Scientist: How does a binder hold a surface where acidic side chains lie among aromatic and aliphatic ones? That is the problem posed by this site on a lipocalin family protein from Flavobacteriaceae.

The target sequence is: MKQIIIVLSAFILLSCNQNHKKEDLLGTWDIVSSIDIETGEVEEFPESDEELLAEFKSDSLYLIENSNPTNVFSWRINRDTLFLNEADTVYIKELTADKLVVEYDFIGMIRLELKKRKQ

The starting nanobody is: QLQLVESGGGLVQAGGSLRLSCTASGRTNVMGWFRQGPGKEREFVASISGSGGSTYYADSVKGRFTISRDNAKNTLYLQMNSLKSEDTAVYYCAKARRVAGTFSPPDPSNYDVWGKGTRVTVSS

Co-folded model of the target and the binder:
């Protein structure tokens, strides 16, 4: 087995240990890609397509497709975990001022990449 | 415009089996089967990821029903075994909204294209 695989696994583990603040999620995020982790299948959502958004308000998270809300969740955060409707878990893999990467397993393990929308 | 056409419904005795098909006129992502029994609200049956690698089932059908897909044929399947009278319903296939259907697969509001349905009647 190649040592490169071991190094990649270590980087993934280190990125999972950050504590995140609610304030860093607030605002509107463009959903730019979706990856099925088990199969590696990628779907990209370029800006020329219809808008796909996640909007974090103080007490509600909205998923929005073409200006229509498709989902509304209550949400809270603890460390690297986002809880939707008090039970469903979404893991924050990366959060910066302009990038959010999450993973969840509701129908297979999915990774979403989001980009912060500027005002 | 994407169209979904179900087939394979019919009359079957309790304990029997039936296989439903849903042919899509184009490529699809997450797909689901829903059903509506007499006097009941539409309920979730099963869903499958775009690749076919992941599935999710309602508790009432686990172990009896199998969802699958053949992407070369743009076709979704529901194999229904050990059928019960409670399985009597019109069965609908549906295509999920691209992201919303991956967050809450049982929620029918996360599906934006629907077939016209195929009727399954399970007699005792």
């Amino acid at each position: 087995m190649k040592q490169i695989i071991i190094v990649l696994s270590a980087f993934i583990l280190l990125s999972c240990n950050q504590n995140h603040k609610k304030e860093d999620l607030l605002g509107t995020w463009d959903i730019v890609s979706s990856i099925d982790i088990e199969t590696g299948e990628v779907e990209e959502f370029p800006e020329s397509d219809e808008e796909l958004l996640a909007e974090f308000k103080s007490d509600s998270l909205y998923l929005i497709e073409n200006s229509n809300p498709t989902n509304v969740f209550s949400w809270r955060i603890n460390r690297d975990t986002l809880f939707l409707n008090e039970a469903d878990t979404v893991y924050i893999k990366e959060l910066t001022a302009d990038k959010l990467v999450v993973e969840y397993d509701f129908i297979g393990m999915i990774r979403l990449e989001l980009k912060k929308r500027k005002q | 415009q994407l169209q979904l056409v179900e087939s394979g419904g019919g009359l079957v005795q309790a304990g029997g089996s039936l296989r439903l098909s849903c042919t899509a006129s184009g490529r699809t992502n997450v797909m689901g089967w829903f059903r509506q029994g007499p006097g009941k609200e539409r309920e979730f049956v099963a869903s499958i990821s775009g690749s076919g690698g992941s599935t999710y089932y309602a508790d009432s059908v686990k172990g009896r029903f199998t969802i699958s897909r053949d992407n070369a044929k743009n076709t979704l399947y529901l194999q229904m075994n050990s059928l019960k009278s409670e399985d009597t319903a019109v069965y609908y296939c549906a295509k999920a909204r691209r992201v919303a259907g991956t967050f809450s697969p049982p929620d029918p509001s996360n599906y934006d294209v629907w077939g016209k349905g195929t009727r399954v009647t399970v007699s005792s």

Colleague: Carboxylates generally need water or polar partners, while hydrocarbon favors burial. Every structure and binding outcome here comes from computation, not from experiment. Numbering is sequential along each chain, with no antibody scheme, and the parent is the best design so far.

Scientist: What does Ser104→Gly do? The binder's serine only grazes target Asn71.

Colleague: The predicted effect is negative, and the design has no reliable bound position. So faint a contact doesn't explain that, though glycine may loosen the loop.

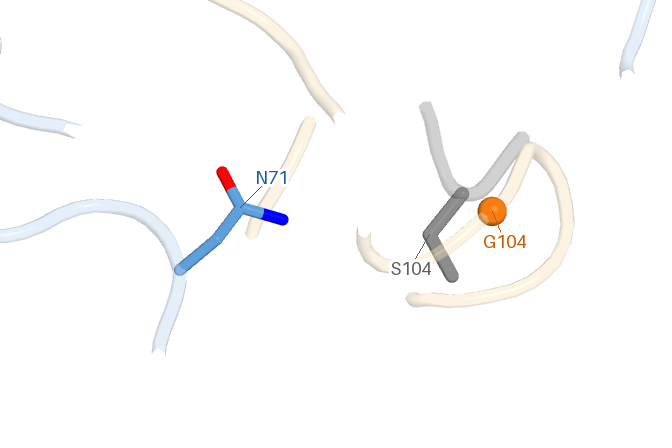
Ser104→Gly is laid onto the parent's pose near target Asn71, with the old side chain gray, the new residue orange and the target blue. Each close-up shows one of several predicted models, with close polar atoms joined by dashes; some don't hold up in repeat predictions, and the text doesn't count them.

Scientist: And Thr102→Leu? The threonine hydrogen-bonds to target Tyr104 and rests against it.

Colleague: That design comes out far behind in the prediction and cannot be placed with confidence. Leucine lacks the hydroxyl and is larger, so it may fit this loop poorly.

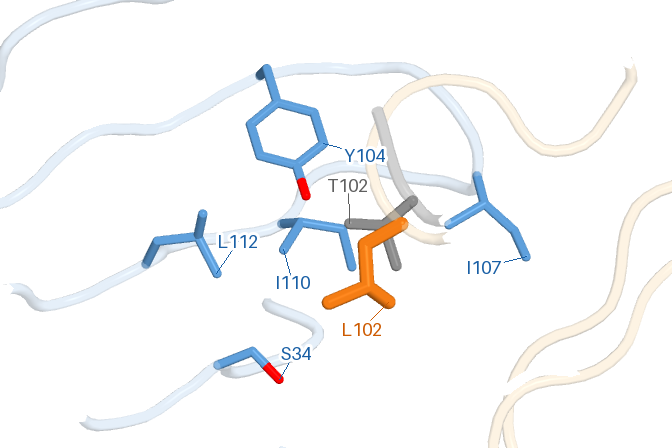
Thr102→Leu is shown with target Ser34, Tyr104, Ile107, Ile110 and Leu112.

Scientist: Take Asn29→Arg + Val30→Ile + Gly101→Asn. Asn29 has no steady partner, and the other two just brush target Ile107.

Colleague: Together they are expected to enhance affinity, and this becomes the parent. Arg29 hydrogen-bonds to target Ser34 and forms a salt bridge with target Glu43. Ile30 lies against target Phe106 and Ile107, while Asn101 hydrogen-bonds to target Thr70 and Asn71. Elsewhere, binder Arg97 trades target Thr70 for a salt bridge with target Glu65, and binder Thr102 lets go of target Tyr104. Each mutation plausibly contributes, but this design cannot separate them.

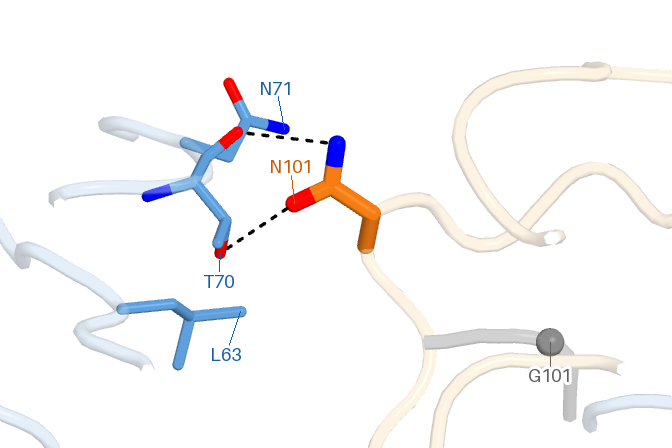
Gly101→Asn appears with target Leu63, Thr70 and Asn71, the old binder laid onto the new pose.

Scientist: What about Ile30→Leu + Ser47→Asp + Gly50→Arg? Ile30 has those hydrophobic contacts, while Ser47 skims target Ile107 and Gly50 skims target Glu41.

Colleague: The predicted effect is strongly negative. No dependable complex emerges. The altered branching or either new charge could be responsible.

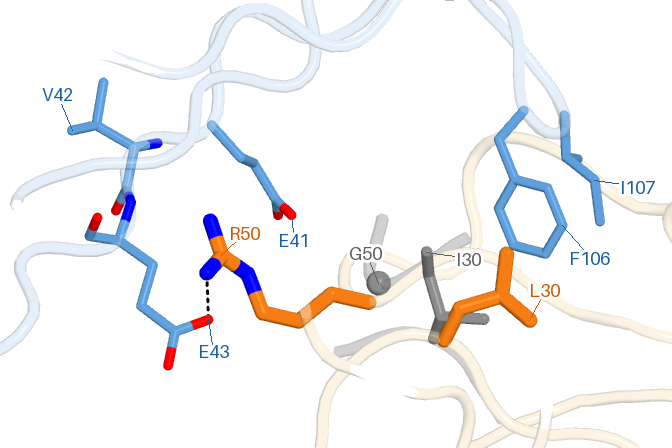
Ile30→Leu and Gly50→Arg are shown with target Glu41, Glu43, Phe106 and Ile107.

Scientist: Suppose that glycine beside target Glu41 changes alone, as Gly50→Ala.

Colleague: The prediction is about level, so the parent keeps glycine. Alanine scarcely reaches target Asp36, suggesting room for a methyl group but little for it to do.

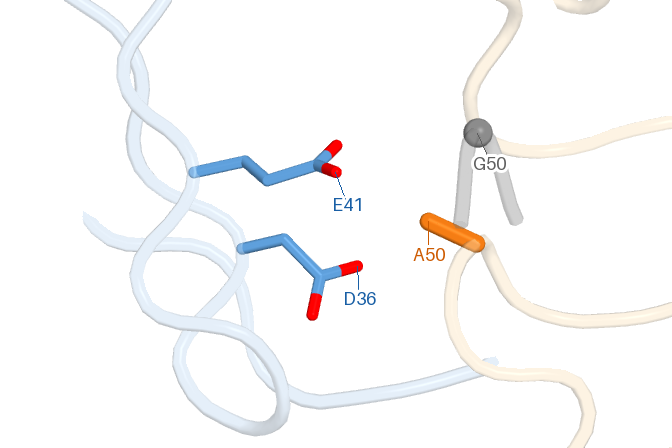
Gly50→Ala is shown with target Asp36 and Glu41.

Scientist: Binder Gly53 has only a glancing contact with target Glu38. How does Gly53→Ser fare?

Colleague: It comes out ahead in the prediction and is carried forward. Ser53 hydrogen-bonds to that glutamate. A small hydroxyl donor suits a carboxylate, which probably accounts for the gain.

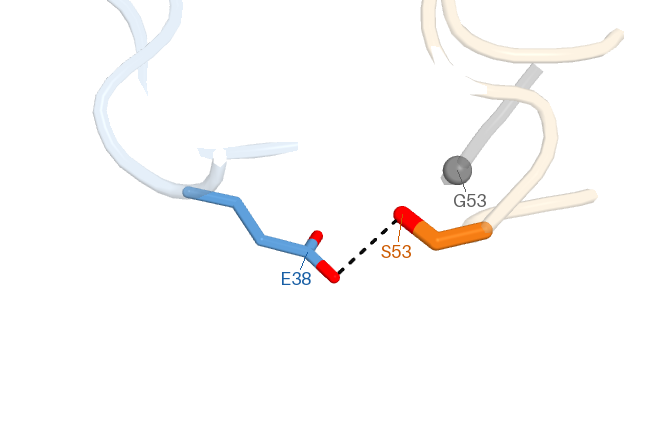
Gly53→Ser appears beside target Glu38.

Scientist: Then Arg98→Phe? The arginine leans on target Phe45 and forms a salt bridge with target Glu50.

Colleague: The predicted effect is positive, making this the parent. Phe98 sits against target Glu43 and Phe45, and its backbone hydrogen-bonds to target Ser34. Binder Arg29 gives up target Glu43 for target Asp36 and the backbone of target Ser34, while binder Ser51 gains a hydrogen bond to target Glu38. Aromatic packing and the added hydrogen bonds seem to outweigh the lost salt bridges.

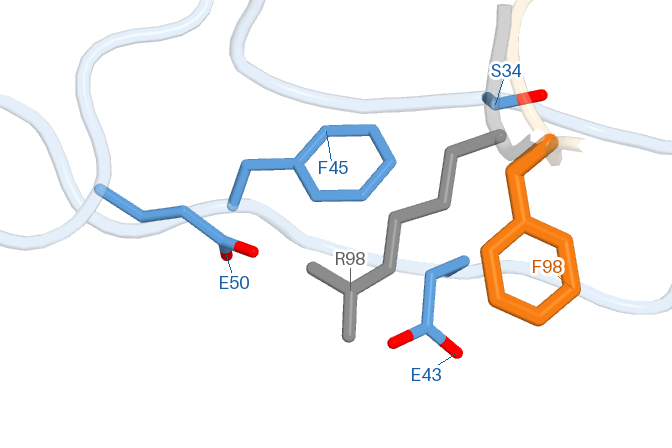
Arg98→Phe is shown with target Ser34, Glu43, Phe45 and Glu50.

Scientist: What happens with Ile30→Asp, where isoleucine contacts target Phe106 and Ile107?

Colleague: It is expected to reduce affinity sharply. Aspartate still touches target Ile107, but loses the phenylalanine and lies near target Asp36. Charge repulsion probably compounds the loss of hydrophobic packing.

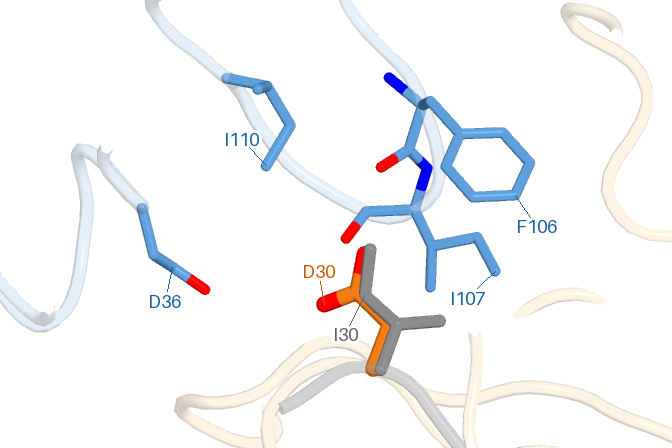
Ile30→Asp is shown with target Asp36, Phe106, Ile107 and Ile110.

Scientist: Consider Arg97→Ile + Ser104→Glu + Asn110→Glu. Arg97 pairs with target Glu65, and Asn110 rests on target Phe106, which Ser104 hardly reaches.

Colleague: This falls far behind in the prediction, with its placement unresolved. Removing a salt bridge while adding acids near an acidic surface is a plausible cause, though no single mutation can be blamed.

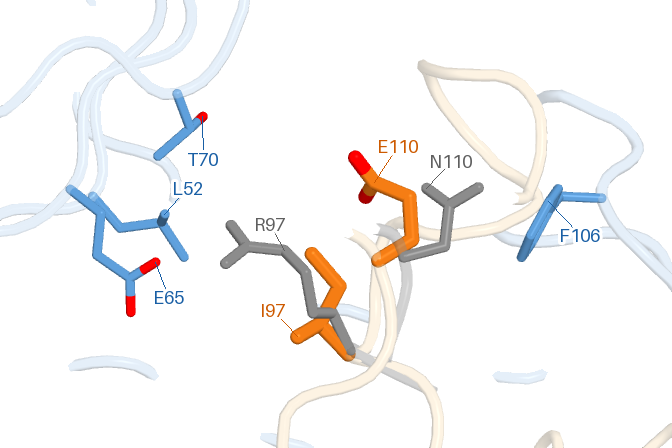
Arg97→Ile and Asn110→Glu are laid onto the parent's pose near target Leu52, Glu65, Thr70 and Phe106.

Scientist: And Asn101→Ala? The asparagine hydrogen-bonds to the side chain and backbone of target Thr70, and its own backbone bonds to target Asn71.

Colleague: A large reduction in affinity is expected. Only the backbone bond to target Asn71 survives. Since this mutation stands alone, it suggests that the amide's hold on target Thr70 matters in its own right.

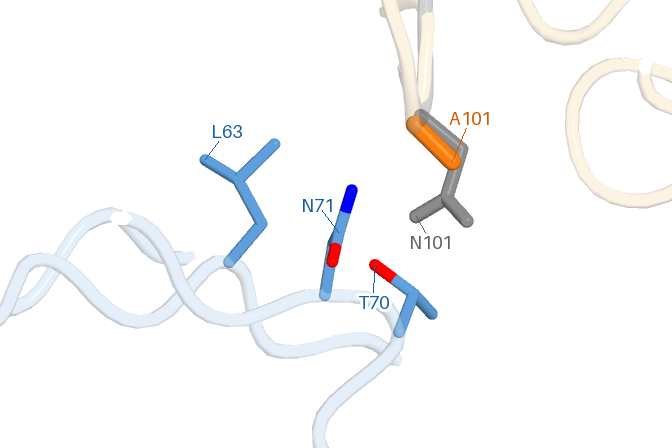
Asn101→Ala is shown with target Leu63, Thr70 and Asn71.

Scientist: Binder Tyr111 makes marginal contact with target Ile107. What does Tyr111→Phe give?

Colleague: A strongly negative predicted effect, and no trustworthy binding geometry. The contacts don't explain it. The hydroxyl might support the nanobody's own loop structure.

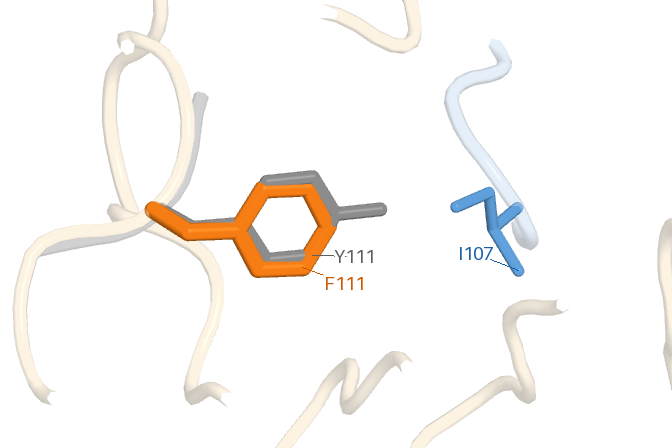
Tyr111→Phe is laid onto the parent's pose beside target Ile107.

Scientist: How about Ser49→Tyr? That serine sits against target Ile107.

Colleague: In the prediction it comes out far behind, without a settled arrangement on the target. A large ring probably cannot fit where serine is already in contact.

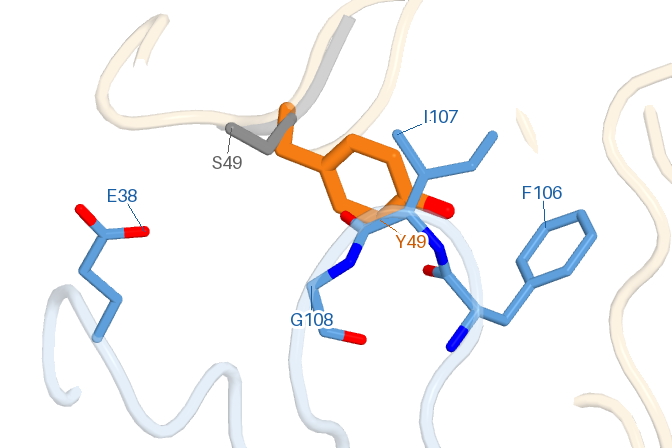
Ser49→Tyr is laid onto the parent's pose near target Glu38, Phe106, Ile107 and Gly108.

Scientist: Its neighbor Ile48 only grazes target Ile107. What of Ile48→Trp?

Colleague: Affinity is expected to drop steeply, and the bound position is uncertain. There is little direct contact to lose, so tryptophan's bulk may instead disturb the nanobody's own packing.

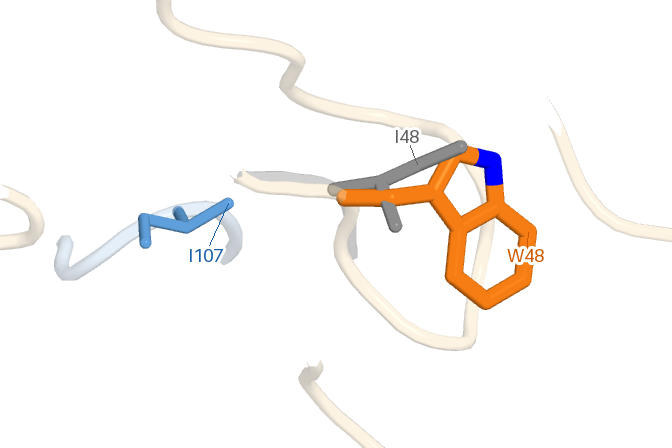
Ile48→Trp is laid onto the parent's pose beside target Ile107.

Scientist: Take Arg29→Gly + Ile30→Val + Thr102→Leu. Arg29 engages target Ser34 and Asp36, Ile30 meets target Phe106 and Ile107, and Thr102 now just brushes target Asn71 and Phe106.

Colleague: The predicted effect is heavily negative, with no convincing complex. Shortening residues 29 and 30 probably sacrifices contacts, but Thr102→Leu also fares badly alone in the starting design, so their shares are unclear.

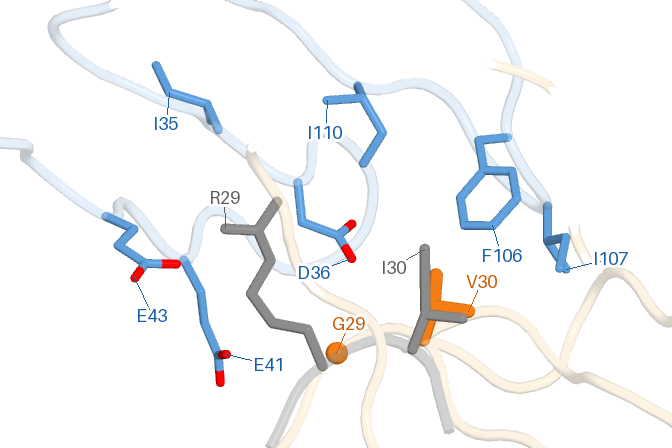
Arg29→Gly and Ile30→Val are shown with target Asp36, Glu41, Glu43, Phe106 and Ile107.

Scientist: What does Ser51→Arg do? The serine touches target Glu38 and hydrogen-bonds to it.

Colleague: It is expected to reduce affinity greatly, and the binder cannot be positioned reliably. Arginine complements the charge, but it may be too long for a partner that serine already reaches.

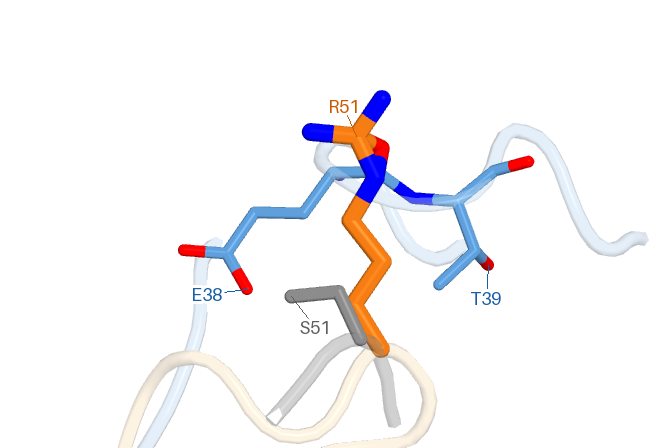
Ser51→Arg is shown with target Glu38 and Thr39.

Scientist: And Arg27→Tyr, where the arginine forms a salt bridge with target Glu41?

Colleague: That design lands far behind in the prediction. Tyrosine touches the glutamate and hydrogen-bonds to it, but a neutral group is probably a poor substitute for the charge. The changes also spread: binder Ala100 loses target Tyr104, and binder Asn101 loses its bond to the backbone of target Thr70.

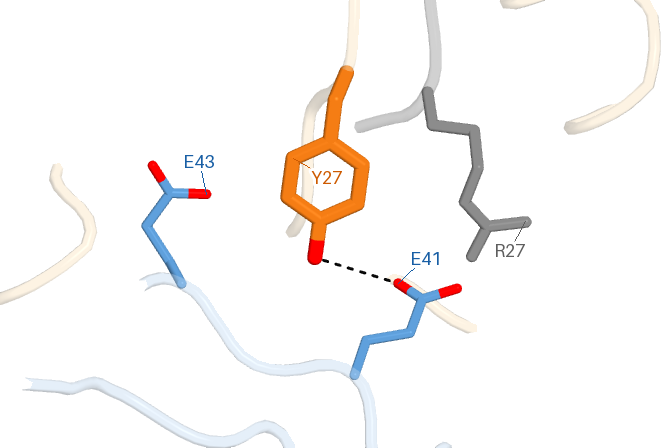
Arg27→Tyr is shown with target Glu41 and Glu43.

Scientist: Binder Val99 nestles among target Ile31, Phe45 and Leu112. How does Val99→Pro fare?

Colleague: Its predicted effect is strongly negative, and no clear binding mode emerges. Proline may spoil that packing or bend a stretch where both neighbors make backbone hydrogen bonds to the target.

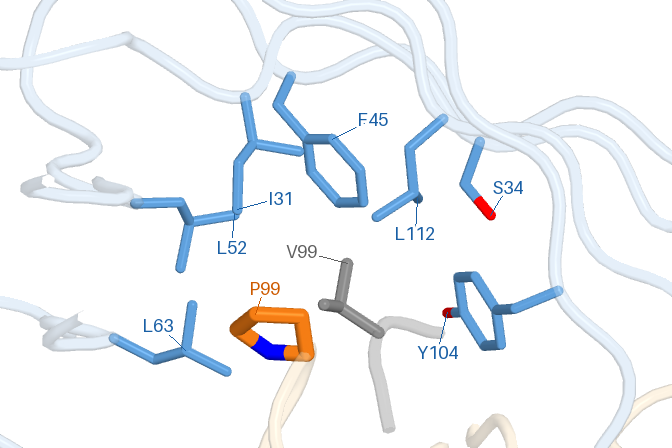
Val99→Pro is shown with target Ile31, Ser34, Phe45, Tyr104 and Leu112.

Scientist: Which design ranks highest overall?

Colleague: The one with Asn29→Arg + Val30→Ile + Gly53→Ser + Arg98→Phe + Gly101→Asn. It comes out far ahead of the start in the prediction, with a confidently modelled interface.

Its sequence is: QLQLVESGGGLVQAGGSLRLSCTASGRTRIMGWFRQGPGKEREFVASISGSGSSTYYADSVKGRFTISRDNAKNTLYLQMNSLKSEDTAVYYCAKARFVANTFSPPDPSNYDVWGKGTRVTVSS

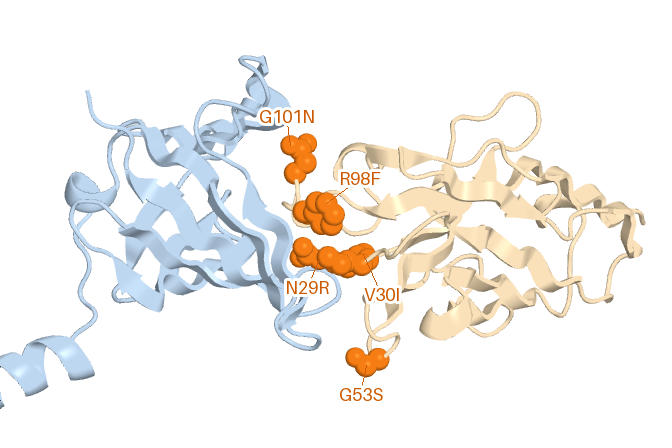
The whole complex shows the target in pale blue and the binder in pale orange, with side chains that differ from the start as orange spheres.

Scientist: So what does this target want from a binder?

Colleague: The predictions favor hydrophobic packing supported by well-placed polar groups. Binder Phe98 and Val99 cover target Phe45, binder Ile30 and Pro105 meet target Phe106 and Ile107, and binder Phe103 lies against target Phe73, Leu84, Val90 and Tyr104. On the polar side, they favor arginines at binder positions 27, 29 and 97, facing target Glu41, Ser34 and Glu65 respectively. Small hydroxyl side chains at 51 and 53 suit target Glu38, and an amide at 101 suits target Thr70.

In the binder, they disfavor an acid at 30, bulky replacements at 48, 49 and 51, proline at 99, leucine at 102, glycine at 104 and loss of the Tyr111 hydroxyl. Even on this acidic surface, positive charge seems to help only where it fits: the predictions prefer arginine at 27, but serine at 51 and phenylalanine at 98.